User: Which surface of the target does this antibody Fv cover? The target is an acylphosphatase from Actinomycetes.

Target sequence: MIRVRAVVTGTVQGVGFRYATYREAQRLGLAGLVRNQADGGVEVEAEGDADAVGQLVTWLKAGPAHARVRQVRVSGREPRGDTGFEVEGDT

Starting design: VH: QVQLVQSGAEVKKPGASVKVSCKASGYTSTDYYMNWMRQAPGQGLEWMGWIRGKNGATTYADKFQGRVTFTLDTSISTAYMELSRLRSDDTAVYYCARGRDEGAAGGFGKWGQGTLVTVSS VL: DVVMTQSPLSLPVTLGQPASISCRSSQSLLNSYGVTRLHWYLQKPGQSPQLLIYLVDILAWGVPDRFSGSGSGTDFTLKISRVEAEDVGVYYCMQSVQLPATFGQGTKLEIK

Structure prediction before any mutation:
């Protein structure tokens, strides 16, 4: 069980990024959240199996078809025991 | 949350055996892998194998197969590594380590302090 | 076994300057799930190794963001944007895609 926080920059808001992230997290069995940041980025926290988290991080580097991902910065966090993956509003 | 405390330094003669302990604080019999590494003086790190906490299953690196045995005593949260038929080139610091997750999938986040084993005639 | 080759083996750096360490593997570190299992450790003088970066580019908890990792397939890089005195020690890459897990030879970073 690991947890990560990823910050995705680029043309990543208004392109279905949060919903696509939710769908990918569900497919991978991950818990956590995704939300837009005020500066135009997308923040993702995900926890679960290390290979599943790694798959999500790799997916974030490409994103959904209409996104243009410039950078993904990822750092570790302590797991929180989340039971689902939430799409949150803008920060 | 997990601390790994190893037994003290040992001096052995060639042909003897050594048993190094690794006690986990905050450790339970949940599913995890305890890994063992060694580092000869002035040398890099070498993985020796692991033991799974859930069921005691072991995997040994081929180099050590037949000379090394990993065991667990879950009643005192302690893992053991025993290396037999010691040679002078077994002189090294021996480490136990645990990942942030099962096995080595996310690397080894917690290491014991190391145990120097010196083999000299 | 997967052979891990680091370069340089000795890295003298001026305090405050960037540093870069290369790690190459004899075969791809991509597993069947599409995850690259490459990790970096720092062993400071007289200490046990400590995890810096796991899965190529994920910073371990408490590691400053002046550290970064990159790479894919067989070629990987650790970068330090500005070297500080506390960064002195030996850096090791490690693969965990195949057993036995294997380490690079180490890169000794020191302040010149």
């Amino acid at each position: 069980m690991i947890r990560v926080r990823a910050v995705v920059t680029g043309t990543v808001q208004g392109v279905g990024f949060r919903y696509a992230t939710y769908r990918e997290a569900q497919r991978l069995g991950l818990a956590g959240l995704v939300r837009n940041q005020a500066d135009g980025g997308v923040e993702v926290e995900a926890e679960g199996d290390a290979d599943a988290v790694g798959q999500l991080v790799t997916w974030l580097k490409a994103g959904p078809a209409h996104a243009r991902v410039r950078q993904v910065r990822v750092s570790g966090r302590e797991p929180r025991g989340d039971t689902g993956f939430e799409v949150e509003g803008d920060t | 949350q997990v601390q790994l405390v190893q037994s003290g330094a040992e001096v052995k003669k060639p042909g003897a055996s050594v048993k190094v302990s690794c006690k986990a604080s905050g450790y339970t019999s949940t599913d995890y892998y305890m890994n063992w590494m060694r580092q000869a003086p002035g040398q890099g790190l070498e993985w020796m194998g692991w033991i799974r906490g859930k069921n005691g299953a072991t995997t040994y690196a081929d180099k050590f197969q037949g000379r090394v045995t990993f065991t667990l005593d879950t009643s005192i949260s302690t893992a053991y590594m025993e290396l037999s038929r010691l040679r002078s080139d077994d002189t090294a610091v021996y480490y136990c380590a645990r990942g942030r997750d099962e096995g080595a999938a996310g690397g080894f986040g917690k290491w014991g302090q190391g145990t120097l084993v010196t083999v000299s005639s | 076994d997967v052979v891990m080759t680091q370069s340089p083996l000795s890295l003298p750096v001026t305090l405050g300057q960037p540093a870069s360490i290369s790690c190459r593997s004899s075969q791809s570190l991509l597993n069947s799930y599409g995850v690259t299992r490459l990790h970096w450790y720092l062993q400071k003088p007289g200490q046990s190794p400590q995890l810096l970066i796991y899965l190529v580019d994920i910073l371990a908890w408490g590691v400053p963001d002046r550290f970064s990792g990159s790479g894919s397939g067989t070629d990987f890089t650790l970068k330090i944007s500005r070297v500080e005195a506390e960064d002195v020690g030996v850096y090791y890459c490690m693969q965990s895609v195949q057993l036995p897990a294997t380490f690079g030879q180490g890169t000794k970073l020191e302040i010149k």

Advisor: It covers one side of a helix, the neighbouring strands and nearby loop residues, a surface that mixes charged side chains with valines. VL makes most of the starting contacts: CDR-L1 gathers around target Asp51 on the helix, while VL Leu59 in CDR-L2 forms backbone hydrogen bonds with target Val74 and Gly76. Numbering runs sequentially along each chain. All structures and binding outcomes here are computational estimates, and none has been measured.

User: What happens with VL V35Q and R37S together?

Advisor: In CDR-L1, Val35 rests against target Asp51, Gly54 and Gln55, and Arg37 forms a salt bridge with Asp51. The variant is far inferior to the start by the score. It has no reliable predicted placement on the target. Disturbing both grips on the helix is a plausible cause, though the two substitutions cannot be judged separately.

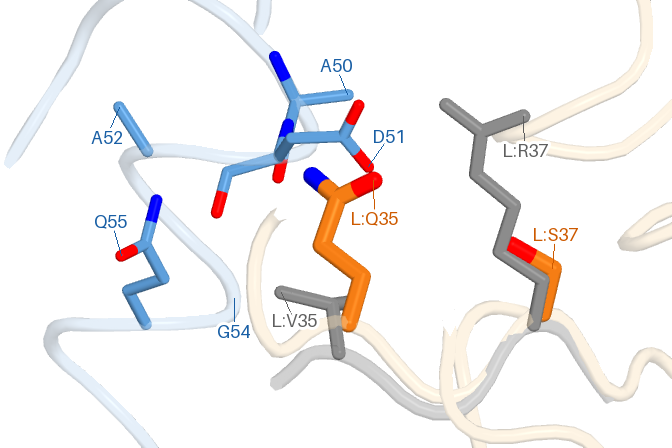
VL V35Q and R37S are laid onto the earlier pose near target Ala50, Asp51, Gly54 and Gln55, with old side chains gray, new ones orange and target residues blue. In every panel, a dashed line is a polar contact in that particular model; the text goes by what most predictions agree on, which may be fewer bonds.

User: What about VH G106R?

Advisor: Gly106, in CDR-H3, just grazes target Ala50. With arginine there, the design is expected to be a much weaker binder than the start. No dependable pose emerges, perhaps because a long side chain lacks room so close to the helix.

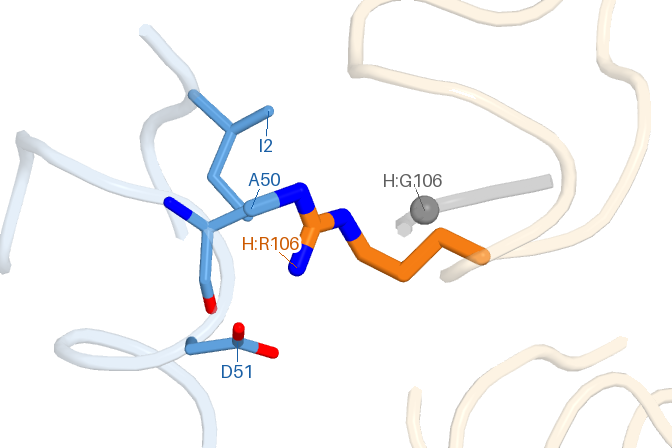
VH G106R is shown with target Ile2, Ala50 and Asp51.

User: And VH G106L?

Advisor: This replaces the same glycine beside target Ala50, and the result is far inferior by the score. The pose is again uncertain. Since charged and hydrophobic replacements both fare badly, the position probably needs glycine's small size or backbone freedom. The start remains the current lead.

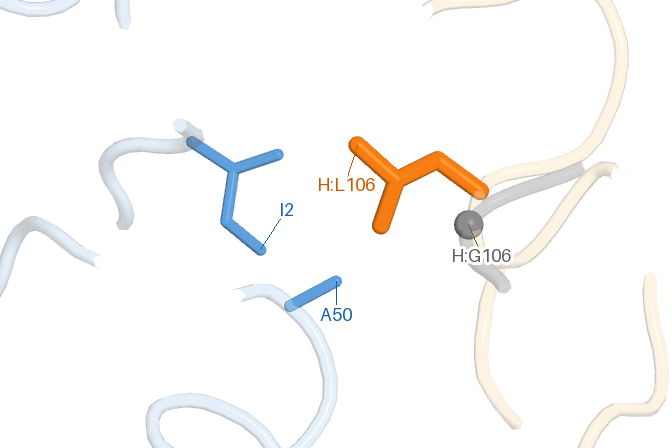
VH G106L is shown with target Ile2 and Ala50.

User: How does VL D57I fare?

Advisor: Asp57, in CDR-L2, makes a salt bridge with target Lys61. The substitution is superior by the score and gives the new current lead. Ile57 nestles against target Val57 and Val74, suggesting that covering this hydrophobic patch is worth more than the charge pair.

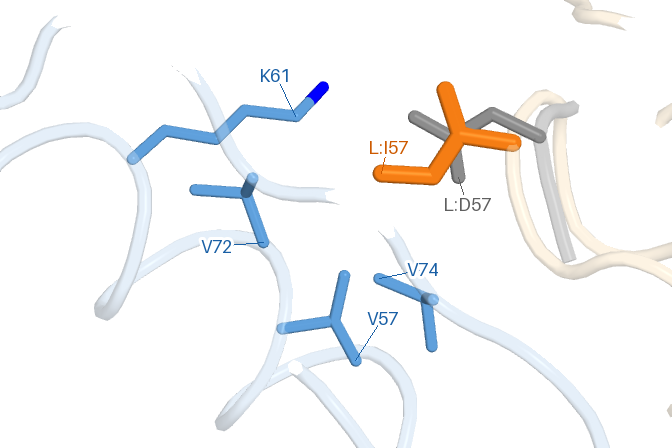
VL D57I appears beside target Val57, Lys61, Val72 and Val74.

User: What does the step combining VL R37I and Y54F do?

Advisor: Arg37 pairs with target Asp51, while the framework residue Tyr54 lightly brushes target Ile2, Arg3, Val4 and Gly76. A much weaker binder than the current lead is expected. Its contacts cannot be assigned with confidence. Isoleucine offers Asp51 no polar partner, which may be the cause, but losing the tyrosine hydroxyl could also matter.

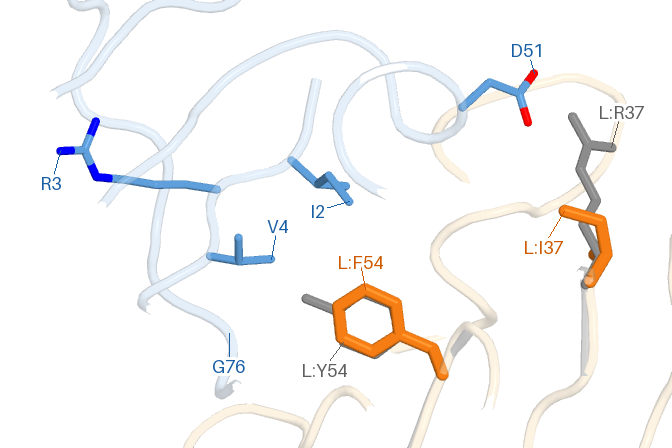
VL R37I and Y54F are shown with target Ile2, Arg3, Val4, Asp51 and Gly76.

User: What about VL I58H?

Advisor: Ile58, in CDR-L2, lies against target Val4, Val74 and Ser75 on the strands. By the score, histidine is far inferior, so isoleucine stays. The variant has no trustworthy pose. A polar ring probably fits these valines poorly and might unsettle the backbone pairing of VL Leu59 next door.

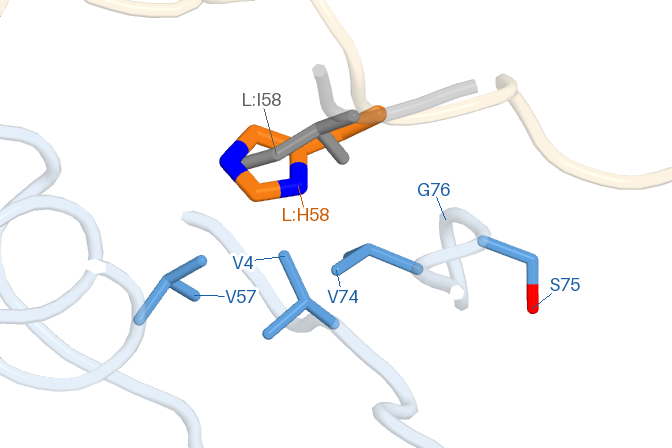
VL I58H appears with target Val4, Val57, Val74, Ser75 and Gly76.

User: And VL I57P?

Advisor: Ile57 covers target Val57 and Val74. The proline variant is expected to be a weaker binder and is not kept. Its placement is unclear, but proline has less reach than isoleucine and restricts the backbone, and either could compromise the packing.

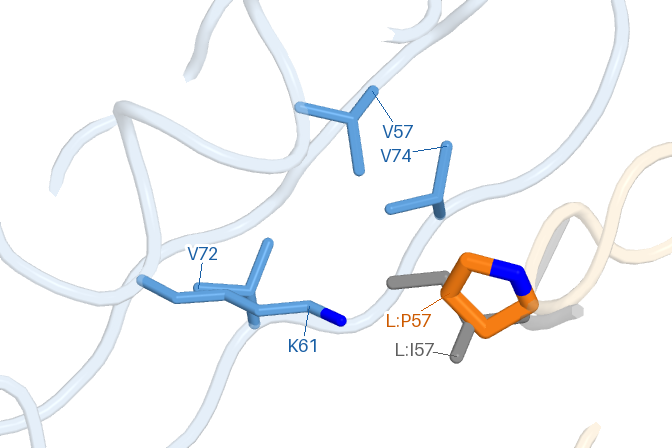
VL I57P is shown with target Val57, Lys61, Val72 and Val74.

User: What comes of VH G103R together with G109F?

Advisor: Neither of these CDR-H3 glycines has a consistent contact with the target. The pair is superior by the score, and both substitutions enter the current lead. Arg103 and Phe109 make no steady contact either, so the contacts do not explain the gain. Replacing glycines might stiffen the loop, but neither substitution can be credited alone.

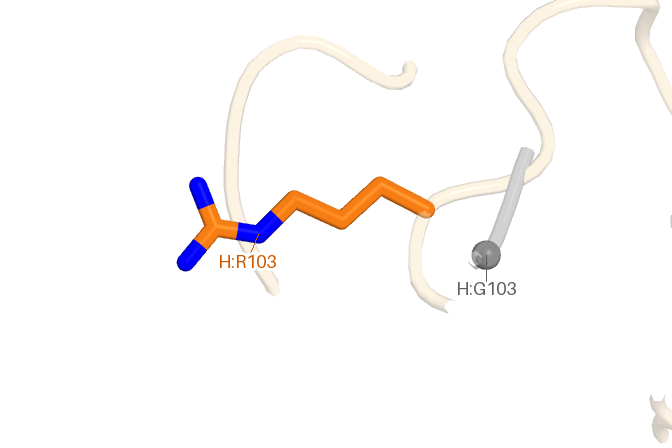
VH G103R is shown, with no target residue near enough to draw.

User: How does VL Y33R compare?

Advisor: Tyr33, in CDR-L1, leans on target Asp51. The variant is about level by the score, so the current lead keeps tyrosine. Arg33 still lies against Asp51, forms salt bridges with target Asp49 and Asp51, and makes a backbone hydrogen bond to target Gln55. The cost of pulling water off these charges may cancel the benefit of pairing them.

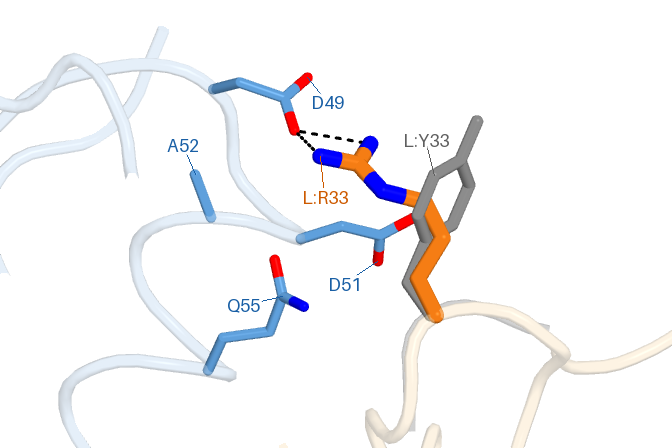
VL Y33R appears with target Asp49, Asp51, Ala52 and Gln55.

User: What about VH G107I?

Advisor: Gly107, in CDR-H3, has no steady partner on the target. This design is expected to be a much stronger binder and becomes the current lead. Ile107 has no steady partner either, but its neighbours gain some: VH Asp101 hydrogen-bonds to the backbone of target Met1, and VH Arg103 meets target Asp49 through packing and a salt bridge. The branched side chain may act indirectly, favoring a loop shape that presents those residues to the target.

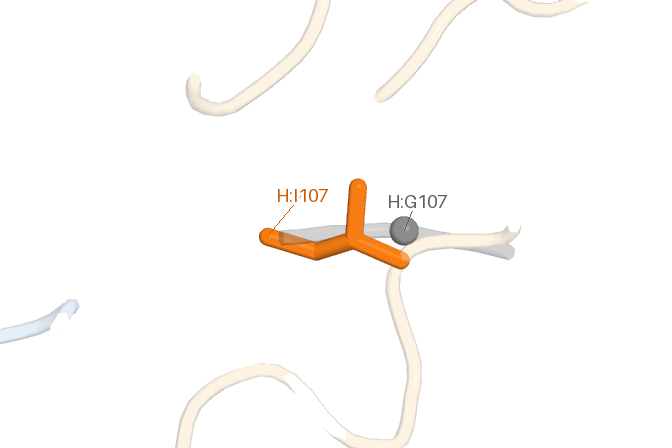
VH G107I is shown, with no target residue close enough to include.

User: What happens with VL R37Y?

Advisor: Arg37 holds its salt bridge to target Asp51. Tyrosine is superior by the score and is carried forward. Tyr37 hydrogen-bonds to Asp51 and also presses against target Ala50, although a backbone hydrogen bond from VL Tyr33 to target Gln55 disappears. The position seems to suit a hydrogen-bond donor long enough to reach Asp51, charged or not. Neither serine nor isoleucine, tried in the paired substitutions, fits that description.

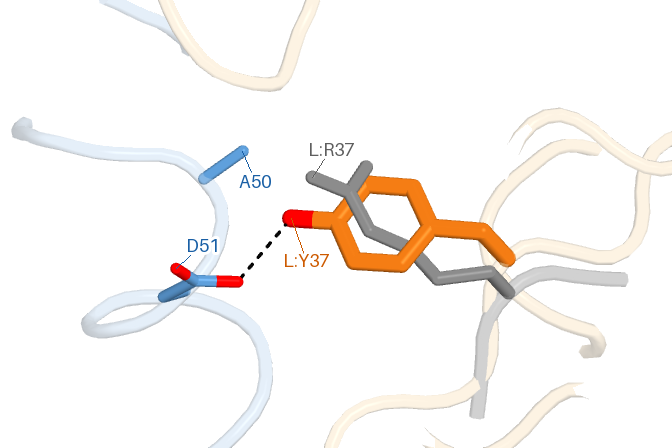
VL R37Y appears beside target Ala50 and Asp51.

User: And VH R100L?

Advisor: In the current lead, Arg100 of CDR-H3 forms a salt bridge with target Glu78. Leucine is expected to give a weaker binder, so arginine stays. Leu100 only skims target Met1 and Ile2, and VH Arg103 loses the packing it now has against target Asp51. The likely problem is giving up a charge pair without substantial hydrophobic contact in return.

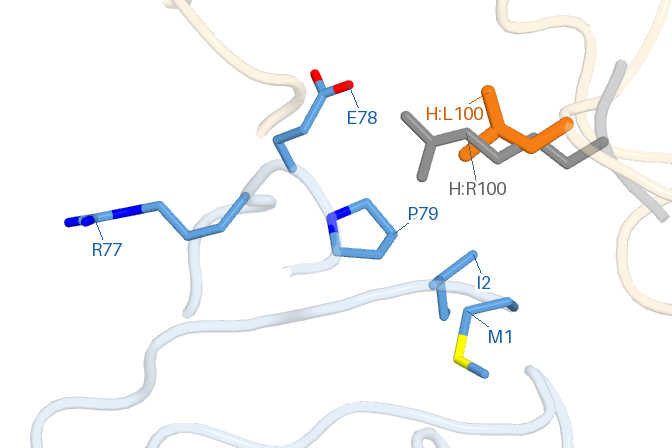
VH R100L is shown with target Met1, Ile2, Arg77, Glu78 and Pro79.

User: What does VL N31D do?

Advisor: Asn31, in CDR-L1, hydrogen-bonds to target Asp51. This step is far inferior by the score and is set aside. Asp31 puts a negative charge close to that of Asp51. The shape hardly changes, so exchanging a hydrogen-bond donor for a repelling group probably explains the drop.

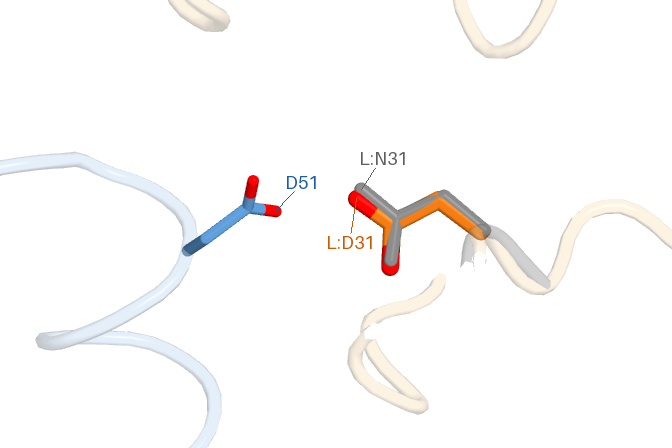
VL N31D appears next to target Asp51.

User: How does VL I57P fare in the current lead as it now stands?

Advisor: Ile57 still sits against target Val57 and Val74. Proline is again inferior by the score and is not retained. This time a pose is available, in which Pro57 makes only glancing contact with target Val57, Lys61 and Val74. That supports the inference that this position needs enough hydrophobic bulk to cover the valines.

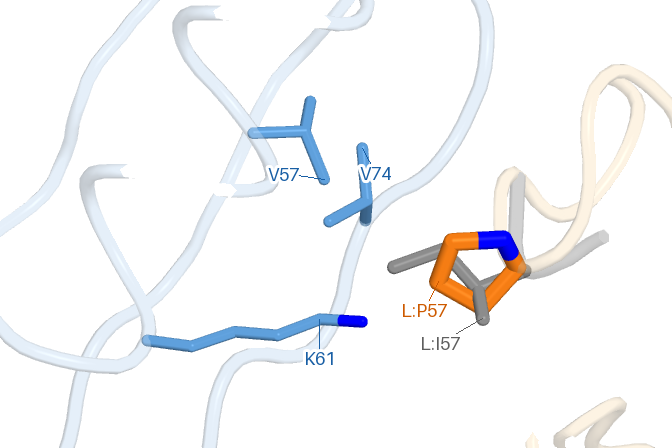
VL I57P appears with target Val57, Lys61 and Val74.

User: What about VL L55I?

Advisor: Leu55, in CDR-L2, makes faint contact with target Ile2 and Ala50. Predicted binding is essentially unchanged, and leucine stays. Ile55 brushes the same residues, so such a loose contact probably does little to distinguish the two isomers.

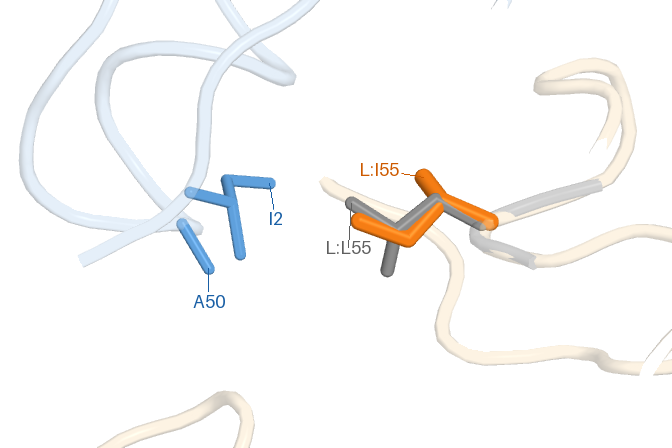
VL L55I is shown with target Ile2 and Ala50.

User: Which design ranks highest overall?

Advisor: It is the one carrying VH G103R, G107I and G109F with VL R37Y and D57I. It is expected to be a much stronger binder than the start, and its interface is predicted with confidence.

Final design: VH: QVQLVQSGAEVKKPGASVKVSCKASGYTSTDYYMNWMRQAPGQGLEWMGWIRGKNGATTYADKFQGRVTFTLDTSISTAYMELSRLRSDDTAVYYCARGRDERAAGIFFKWGQGTLVTVSS VL: DVVMTQSPLSLPVTLGQPASISCRSSQSLLNSYGVTYLHWYLQKPGQSPQLLIYLVIILAWGVPDRFSGSGSGTDFTLKISRVEAEDVGVYYCMQSVQLPATFGQGTKLEIK

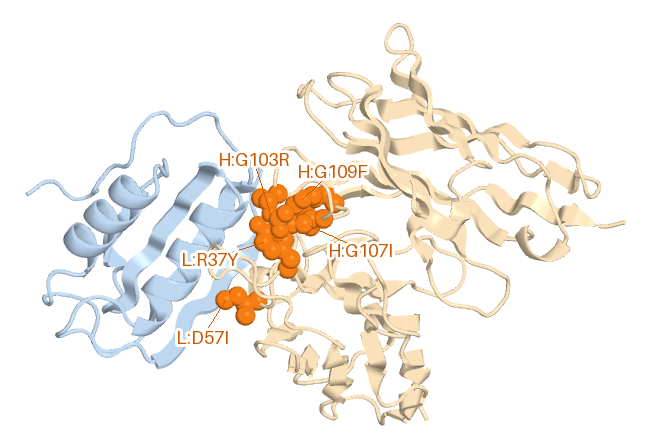
The whole final complex is shown with the target pale blue, the binder pale orange and the side chains that differ from the start as orange spheres.

User: What does this target want from a binder?

Advisor: The predictions favor surrounding target Asp51 with hydrogen-bond donors, VL Asn31 and Tyr37, supported by packing from VL Tyr33 and Val35 and VH Arg103. Over target Val4, Val57 and Val74, they favor branched hydrophobic side chains, VL Ile57 and Ile58, beside the backbone pairing of VL Leu59. Farther out, VH Arg100 supplies a positive partner for target Glu78. VL Asp65 pairs with target Arg73 and VL Trp61 rests on target Arg77, though no substitution tests those two.

In CDR-H3, the predictions favor glycine at VH 106 but isoleucine at VH 107, with VH Arg103 and Phe109 supported only as a pair. They argue against a negative charge at VL 31, proline at VL 57, histidine at VL 58, leucine at VH 100 and bulk at VH 106. Extra salt bridges alone do not guarantee stronger predicted binding.